The target is a cupin domain-containing protein from Rhizobium leguminosarum.

Target sequence: MATALKVELASLRQGDGLTAAFEGRAHEAPVSFFEVDMKEGGSVPLHRHPYAELWIVADGEVAFTVDGESGPARIGEVVIVPAGIAHCFQNTGRGRLQMTCIHASDTFITEWL

Starting nanobody binder, numbered sequentially along the chain: QVQLVESGGGLVQTGDSLRLSCAASGRTDSINIMGWFRQAPGKERELVAAIFLDFPSTYYADFAKGRFTISRDNAKNMLYLRMSSLKPEDTAVYYCAARGAGYSTLTIDEFDYWGQGTQVTVSS

Predicted starting complex, target first:
Amino acid sequence: MATALKVELASLRQGDGLTAAFEGRAHEAPVSFFEVDMKEGGSVPLHRHPYAELWIVADGEVAFTVDGESGPARIGEVVIVPAGIAHCFQNTGRGRLQMTCIHASDTFITEWL
Amino acid sequence: QVQLVESGGGLVQTGDSLRLSCAASGRTDSINIMGWFRQAPGKERELVAAIFLDFPSTYYADFAKGRFTISRDNAKNMLYLRMSSLKPEDTAVYYCAARGAGYSTLTIDEFDYWGQGTQVTVSS
Repeated sequence: MATALKVELASLRQGDGLTAAFEGRAHEAPVSFFEVDMKEGGSVPLHRHPYAELWIVADGEVAFTVDGESGPARIGEVVIVPAGIAHCFQNTGRGRLQMTCIHASDTFITEWL
Repeated sequence: QVQLVESGGGLVQTGDSLRLSCAASGRTDSINIMGWFRQAPGKERELVAAIFLDFPSTYYADFAKGRFTISRDNAKNMLYLRMSSLKPEDTAVYYCAARGAGYSTLTIDEFDYWGQGTQVTVSS
């Protein structure tokens, strides 16, 4: 019986960290995401994408910079990063940051700055 | 302090493959990103490839895409650069570099630790 396909998030982790990366292209899905699980003080340097990105904070607090403007985001907030806009973030909370970063593309396309 | 030691450079022919290695030692628990830079004669040092230790991302310069692969052996604290389809313009001193956490750019001045470099020469 063919129904839903399931993929374990743990199988999508790479390197030493707990963050998982999912590219929808392999599953004919039009979106990709990072399931961020990042230690205190962890960060991602300045970059941009040709598509929009959404961040949904599940636990912890993230400090972002988007188009040169900084702020925090917490549980219950969505950060919207428009296509082409430079951004970065850091876990400034106590403990681990858990958030979903949804990319409006079936593959990751990143310009590091 | 972190110490980085490159090896694997040498003289090769156009079209050959070569694997560079970088052994990391010291306080490696503070490293967030490792990378390879290169400096050709008369040119500025440029980023070739980078790998994130706590995030599933890699960077490749345009000239490296499809030909070079960055990888890491976490258990051995080794960074690798596998270079294939080498061209004379790939001739350079290749440097292993590392940096800690931060949300600045992926630029040369953000990398805190450097190896002494290993020469790669690609002849016609």

All structures and outcomes below are predictions from a structural model, plausible but untested by experiment.

Candidate 1 changes the binder from S to G at position 104 and T to A at position 105, in CDR3. S104 makes a backbone hydrogen bond with target L46, and T105 rests against target L46 and L113. The pair is predicted to improve binding and becomes the reference, the design on which further candidates are built and judged. Both positions still engage L46, the L113 contact is lost, and binder D29, I31 and N32 gain hydrogen bonds to target K39 or G41. Smaller side chains may let the binder settle with CDR1 closer to the target.

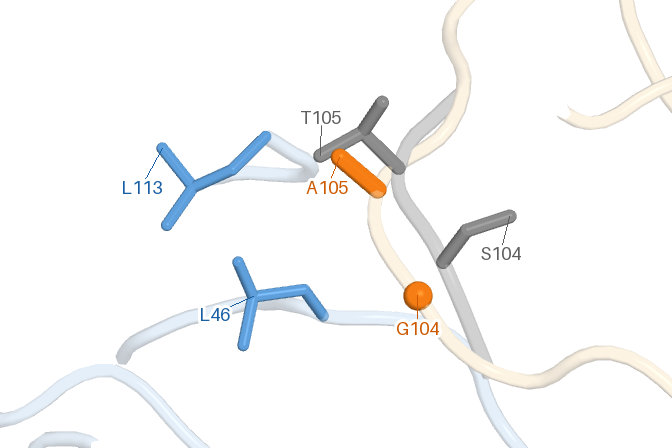
S to G at position 104 and T to A at position 105 near target L46 and L113, with old side chains gray, new ones orange and target residues blue. Each close-up shows one of several predicted models, with close polar atoms joined by dashes; the text goes by what most predictions agree on, which may be fewer bonds.

Candidate 2 substitutes N to D at position 32, in CDR1, and G to T at position 104. N32 touches target G42 and hydrogen-bonds to G41 and S43, while G104 bonds to target L46. It ranks worse than the reference. D32 only grazes S43, T104 adds contact with target C88, and binder I31 and A101 lose hydrogen bonds. The branched threonine may displace the loops, although its effect cannot be separated from that of the new charge.

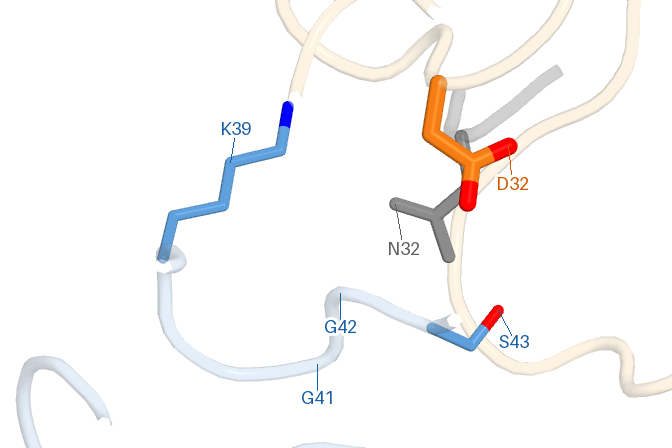
N to D at position 32, with target K39, G41, G42 and S43.

Candidate 3 carries F to L at position 52, in CDR2, and A to L at position 101. F52 lies against target P45 and W112, and the A101 backbone bonds to target Q90. The substitutions are predicted to be harmless but bring no gain, so the reference stays. L52 trades W112 for target V44, while L101 keeps its bond and reaches target G41. Lost and gained packing may roughly cancel.

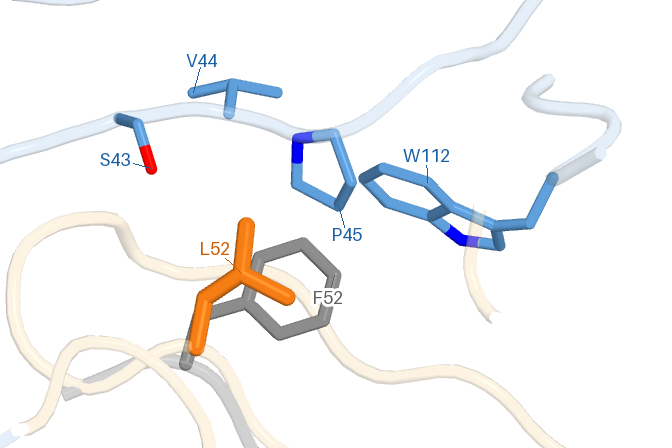
F to L at position 52, with target V44, P45 and W112.

Candidate 4 has D to I at position 54 and F to M at position 55. D54 touches target M38 and K39 and bonds to the K39 backbone; F55 sits among target T19, F34, M38 and V44. The calculation disfavors this pair. The binder docks differently, with I54 against target F34, F108 and T110, and M55 reaching target V36 and F89. Replacing a polar anchor with a hydrophobic group may encourage the rearrangement.

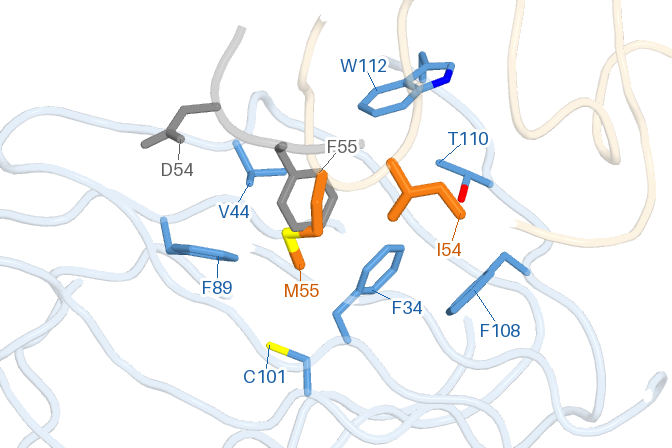
D to I at position 54 and F to M at position 55, with target F34, V44, F89, F108 and T110.

Candidate 5 combines N to D at position 32, F to W at position 52 and Y to I at position 59. N32 bonds to target G41 and S43, both aromatics touch target W112, and F52 also meets target P45. The combination is predicted to impair binding severely. D32 bonds to S43, and W52 and I59 keep the old partners. Binder D54 gains a salt bridge to target R96, but I31, D54 and S57 lose contact with target K39, M38 and W112, respectively. Altered shape around W112 may contribute, though the contacts hardly explain so large a drop.

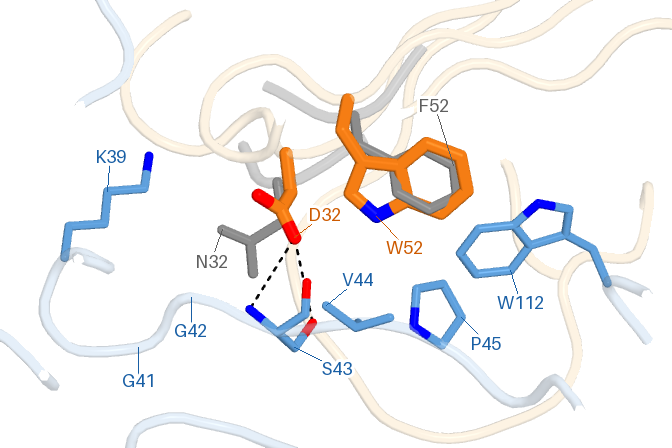
N to D at position 32 and F to W at position 52, with target G41, S43, P45 and W112.

Candidate 6 introduces D to E at position 54, beside target M38 and K39, and G to P at position 104, which bonds to target L46. Together they are expected to hurt. E54 adds a backbone bond to target T19 and a salt bridge to R96, and P104 reaches target C88, but binder A101 and Y103 lose their hold on target Q90. Proline may distort CDR3 enough to outweigh the gains in CDR2.

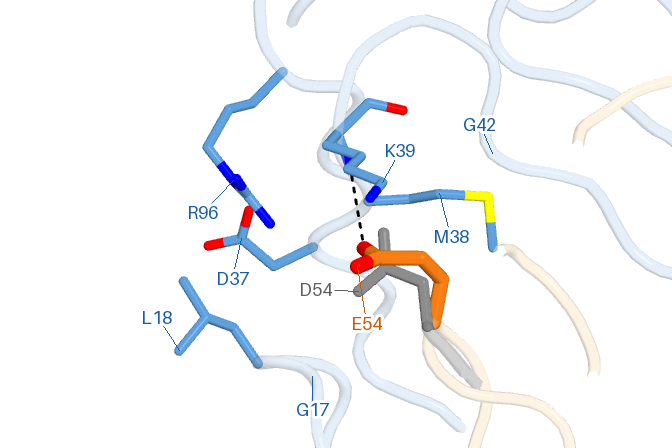
D to E at position 54, with target M38, K39 and R96.

Candidate 7 changes F to M at position 52, P to W at position 56 and A to T at position 101. On the target, F52 touches P45 and W112, P56 touches Q14, T19 and F34, and A101 bonds to Q90. It ranks far worse. M52 keeps the same partners, but W56 lies along target Q14 to G17, T101 has no stable contact, and binder D54 releases target K39. Tryptophan may be too large for the space that proline fills.

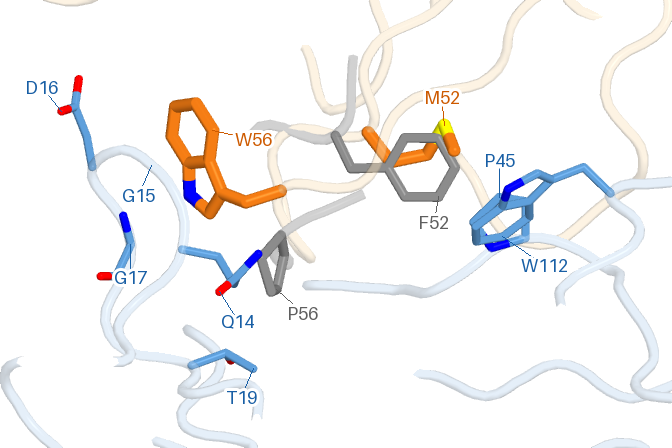
P to W at position 56 and F to M at position 52, with target Q14 to G17, T19, P45 and W112.

Candidate 8 pairs F to Y at position 52 with F to L at position 55. The former ring contacts target P45 and W112, the latter target T19, F34, M38 and V44. This is predicted to be very harmful, and the model cannot place the binder reliably. An added hydroxyl and a lost ring might both spoil hydrophobic packing, but there are no dependable contacts to confirm it.

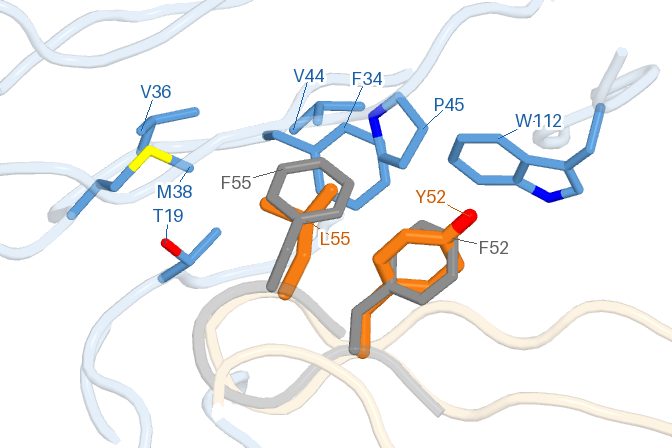
F to Y at position 52 and F to L at position 55, with target F34, M38, V44, P45 and W112.

Candidate 9 has S to A at position 57, G to P at position 102 and G to Y at position 104. S57 touches target W112, and the glycine backbones bond to target S43 and L46, respectively. The set is predicted to impair binding. A57 and Y104 preserve the old contacts, but P102 exchanges the S43 bond for packing against target Q90, and binder A101 and Y103 lose contacts. The loop may need the backbone freedom of glycine.

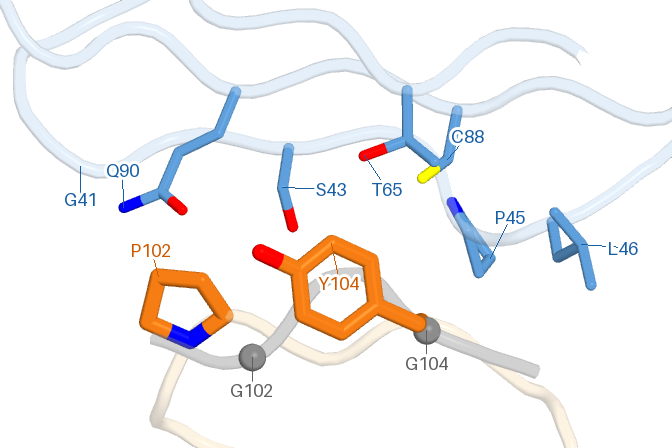
G to P at position 102 and G to Y at position 104, with target S43, L46, C88 and Q90.

Candidate 10 substitutes D to G at position 29, whose backbone bonds to target K39, and F to Y at position 52, against target P45 and W112. It is strongly disfavored by the calculation, and no convincing bound arrangement emerges. The tyrosine shared with candidate 8 suggests that a hydroxyl fits poorly here, although neither candidate tests it alone.

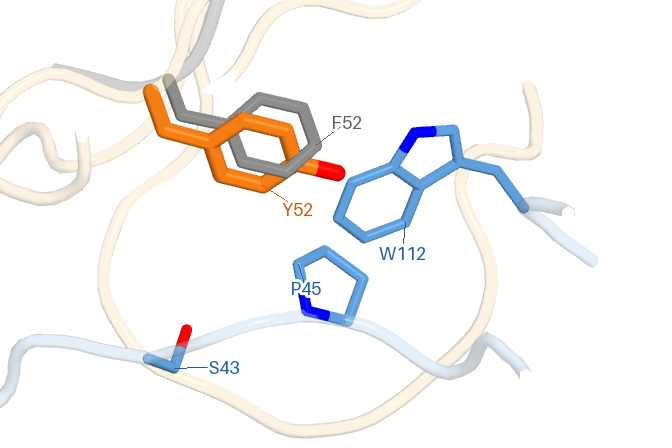
F to Y at position 52, with target S43, P45 and W112.

Candidate 11 carries Y to L at position 59 and L to I at position 106. Both original residues touch target W112, and L106 also meets target P45 and pairs with the L113 backbone. The result ranks worse. L59 still reaches W112, but I106 retains only P45, and binder A101 loses its bond to target Q90. Branching near the backbone, or the missing aromatic ring, may loosen the fit around W112.

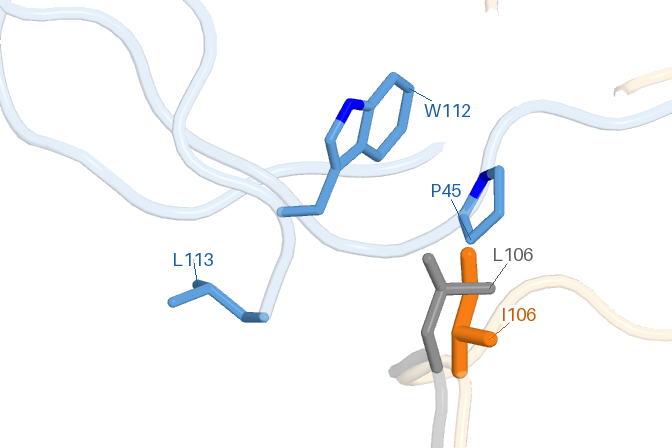
L to I at position 106, with target P45, W112 and L113.

Candidate 12 combines F to Y at position 55, G to Y at position 102 and A to M at position 105. F55 occupies the patch around target F34, G102 bonds to target S43, and A105 touches target L46. These substitutions are expected to hurt greatly. The binder's placement becomes uncertain, so crowding by the larger side chains is only a possible explanation.

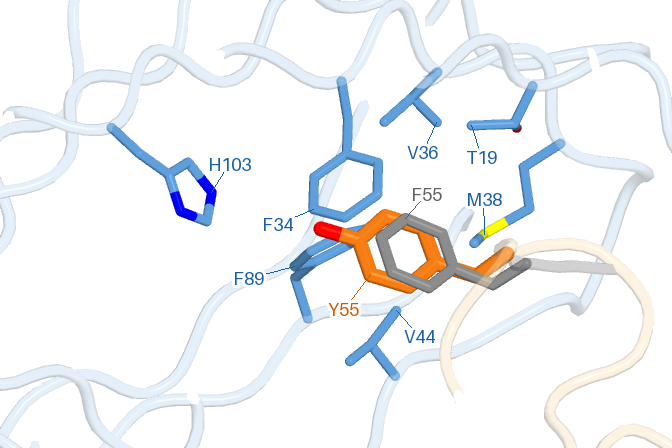
F to Y at position 55, with target T19, F34, M38 and V44.

Candidate 13 changes Y to S at position 103 and D to R at position 109. Y103 spreads over target S43, C88, F89 and Q90, whereas D109 has no stable partner. Predicted binding is about the same, and the reference is retained. S103 touches only C88, R109 remains unengaged, and CDR1 loses bonds to target K39 and G41. These losses leave the tie unexplained, but the tyrosine appears dispensable.

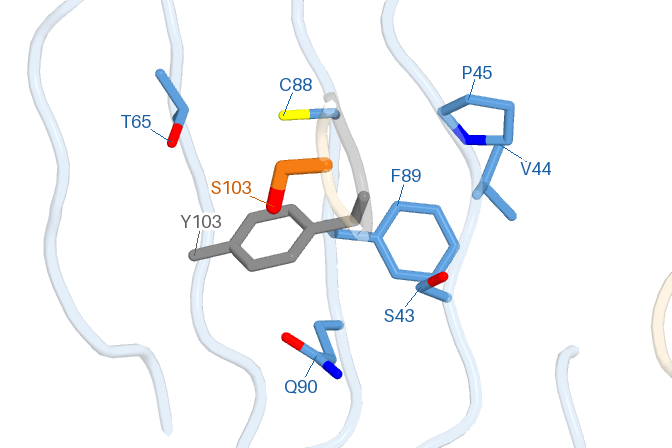
Y to S at position 103, with target S43, C88, F89 and Q90.

Candidate 14 introduces T to I at position 58, Y to W at position 59 and L to S at position 106. T58 grazes target W112, Y59 and L106 lie against it, and L106 also engages target P45 and L113. The calculation favors this candidate, making it the new reference. I58 has no stable contact, W59 presents a broader ring to W112, and S106 pairs with the target L46 backbone.

Binder I108 now holds the former contacts of L106, suggesting that CDR3 has slid by two residues. Binder A101 and G102 lose their bonds to target Q90 and S43, while D54 gains one to target T19. The larger ring, the shifted loop or both could account for the gain.

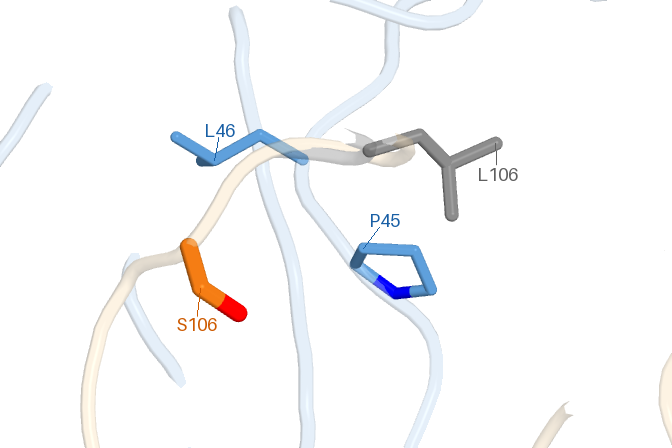
L to S at position 106, with the old binder laid onto the new pose beside target P45 and L46.

Candidate 15 has D to E at position 29, F to Y at position 55 and Y to L at position 103. D29 bonds through its backbone to target K39, F55 touches target T19, F34 and V44, and Y103 now only brushes target Q90. It ranks level with the reference and is not kept. Each new residue preserves those contacts. Position 55 thus seems able to accept tyrosine, at least in this background.

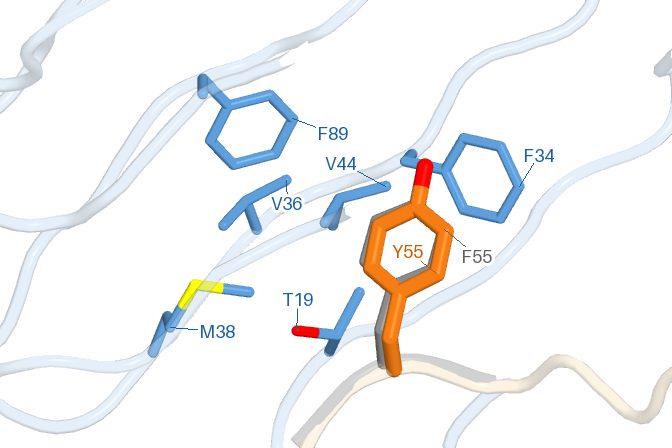
F to Y at position 55, with target T19, F34 and V44.

Candidate 16 substitutes I to P at position 33, S to N at position 57 and Y to W at position 103. I33 rests on target P45, while S57 and Y103 scarcely reach target W112 and Q90, respectively. A large loss of binding is predicted, with no trustworthy docking. Proline removes a backbone hydrogen-bond donor and might deform the end of CDR1, but the cause is unresolved.

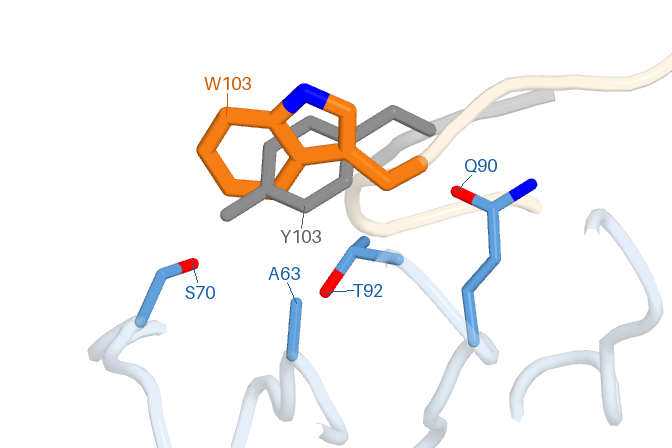
Y to W at position 103, with target A63, S70, Q90 and T92.

Candidate 17 carries D to N at position 54, Y to F at position 103 and I to D at position 108. D54 engages target T19, M38 and K39, Y103 brushes target Q90, and I108 holds target P45, W112 and L113. The set is predicted to be very harmful and yields no well-defined complex. Burying a carboxylate against P45 and W112 is a plausible cost, as is removing the charge at position 54.

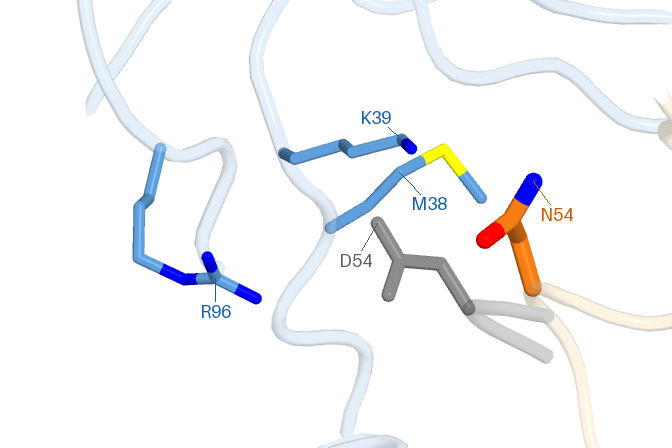
D to N at position 54, with target M38, K39 and R96.

Candidate 18 pairs N to D at position 32 with D to E at position 54. N32 contacts target G41, G42 and S43, and D54 contacts target T19, M38 and K39. The pair is expected to help and becomes the reference. D32 bonds to both the backbone and side chain of S43, while E54 keeps the old partners and adds a salt bridge to target R96, probably through its longer reach. Binder F55 and A105 gain packing against target M38 and C88, respectively. Both substitutions appear earlier in disfavored candidates, where their companions or the different background may mask a benefit.

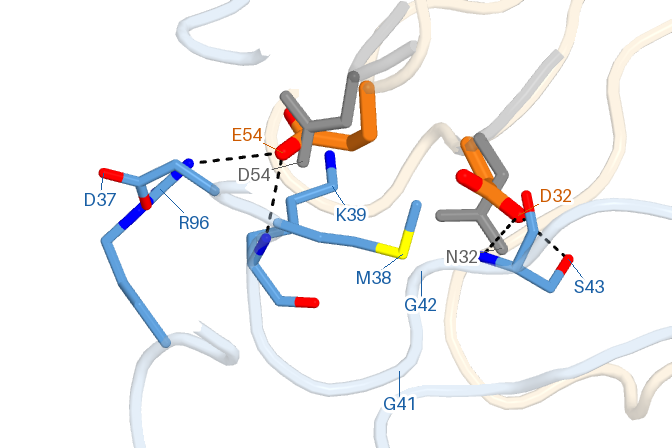
N to D at position 32 and D to E at position 54, with target K39, G42, S43 and R96.

Candidate 19 changes I to Q at position 31 and S to Y at position 57. The I31 backbone bonds to target K39, and S57 lightly touches target W112. It ranks worse and is set aside. Q31 keeps the bond and Y57 both packs against and hydrogen-bonds to W112, while binder A105 loses target C88. The contacts give no clear reason for the decline.

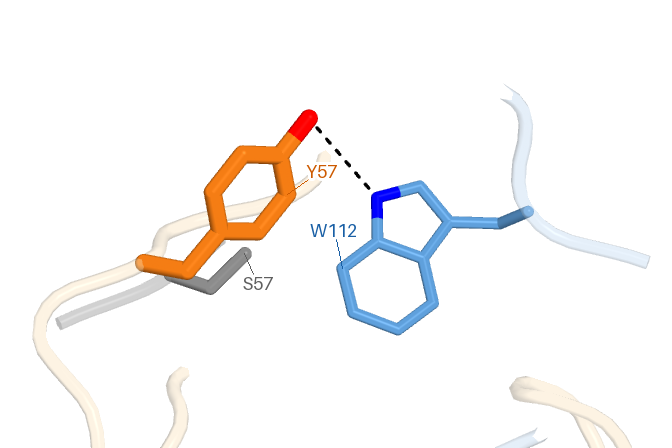
S to Y at position 57, with target W112.

The best design is candidate 18, which ranks far better than the start. It carries the substituted residues D32, E54, I58, W59, G104, A105 and S106.

Final sequence: QVQLVESGGGLVQTGDSLRLSCAASGRTDSIDIMGWFRQAPGKERELVAAIFLEFPSIWYADFAKGRFTISRDNAKNMLYLRMSSLKPEDTAVYYCAARGAGYGASTIDEFDYWGQGTQVTVSS

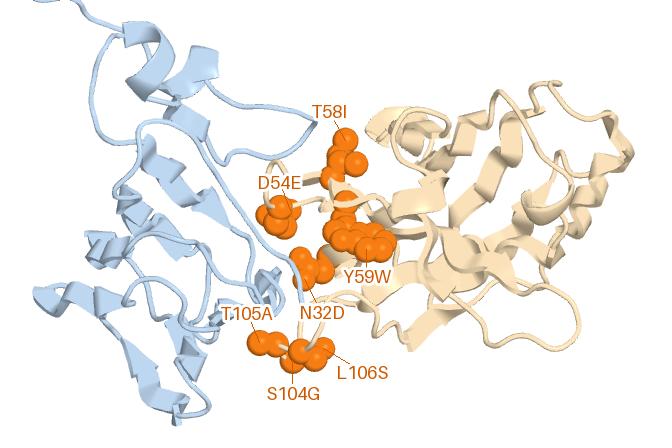
The final complex, with the target pale blue, the binder pale orange and side chains that differ from the start as orange spheres.

Against this target, the predictions favor a hydrophobic center bordered by polar anchors. An aromatic residue at binder position 55 and a compact proline at 56 cover the patch around target T19 and F34. Binder I33, F52, W59 and I108 supply nonpolar surface for target P45 and W112. At the border, aspartate at 32 bonds to target S43, glutamate at 54 reaches target K39 and R96, and framework R72 forms a salt bridge with target D16. Backbone bonds link binder positions 29 and 31 to target K39, 102 to target G41 and 106 to target L46, with small residues favored at 102 and 104 to 106.

The predictions disfavor designs with tyrosine or tryptophan at binder position 52, an uncharged residue at 54, bulk at 56, proline at 33, 102 or 104, or aspartate at 108. Each of these is seen only alongside other substitutions, so the individual cautions remain inferences.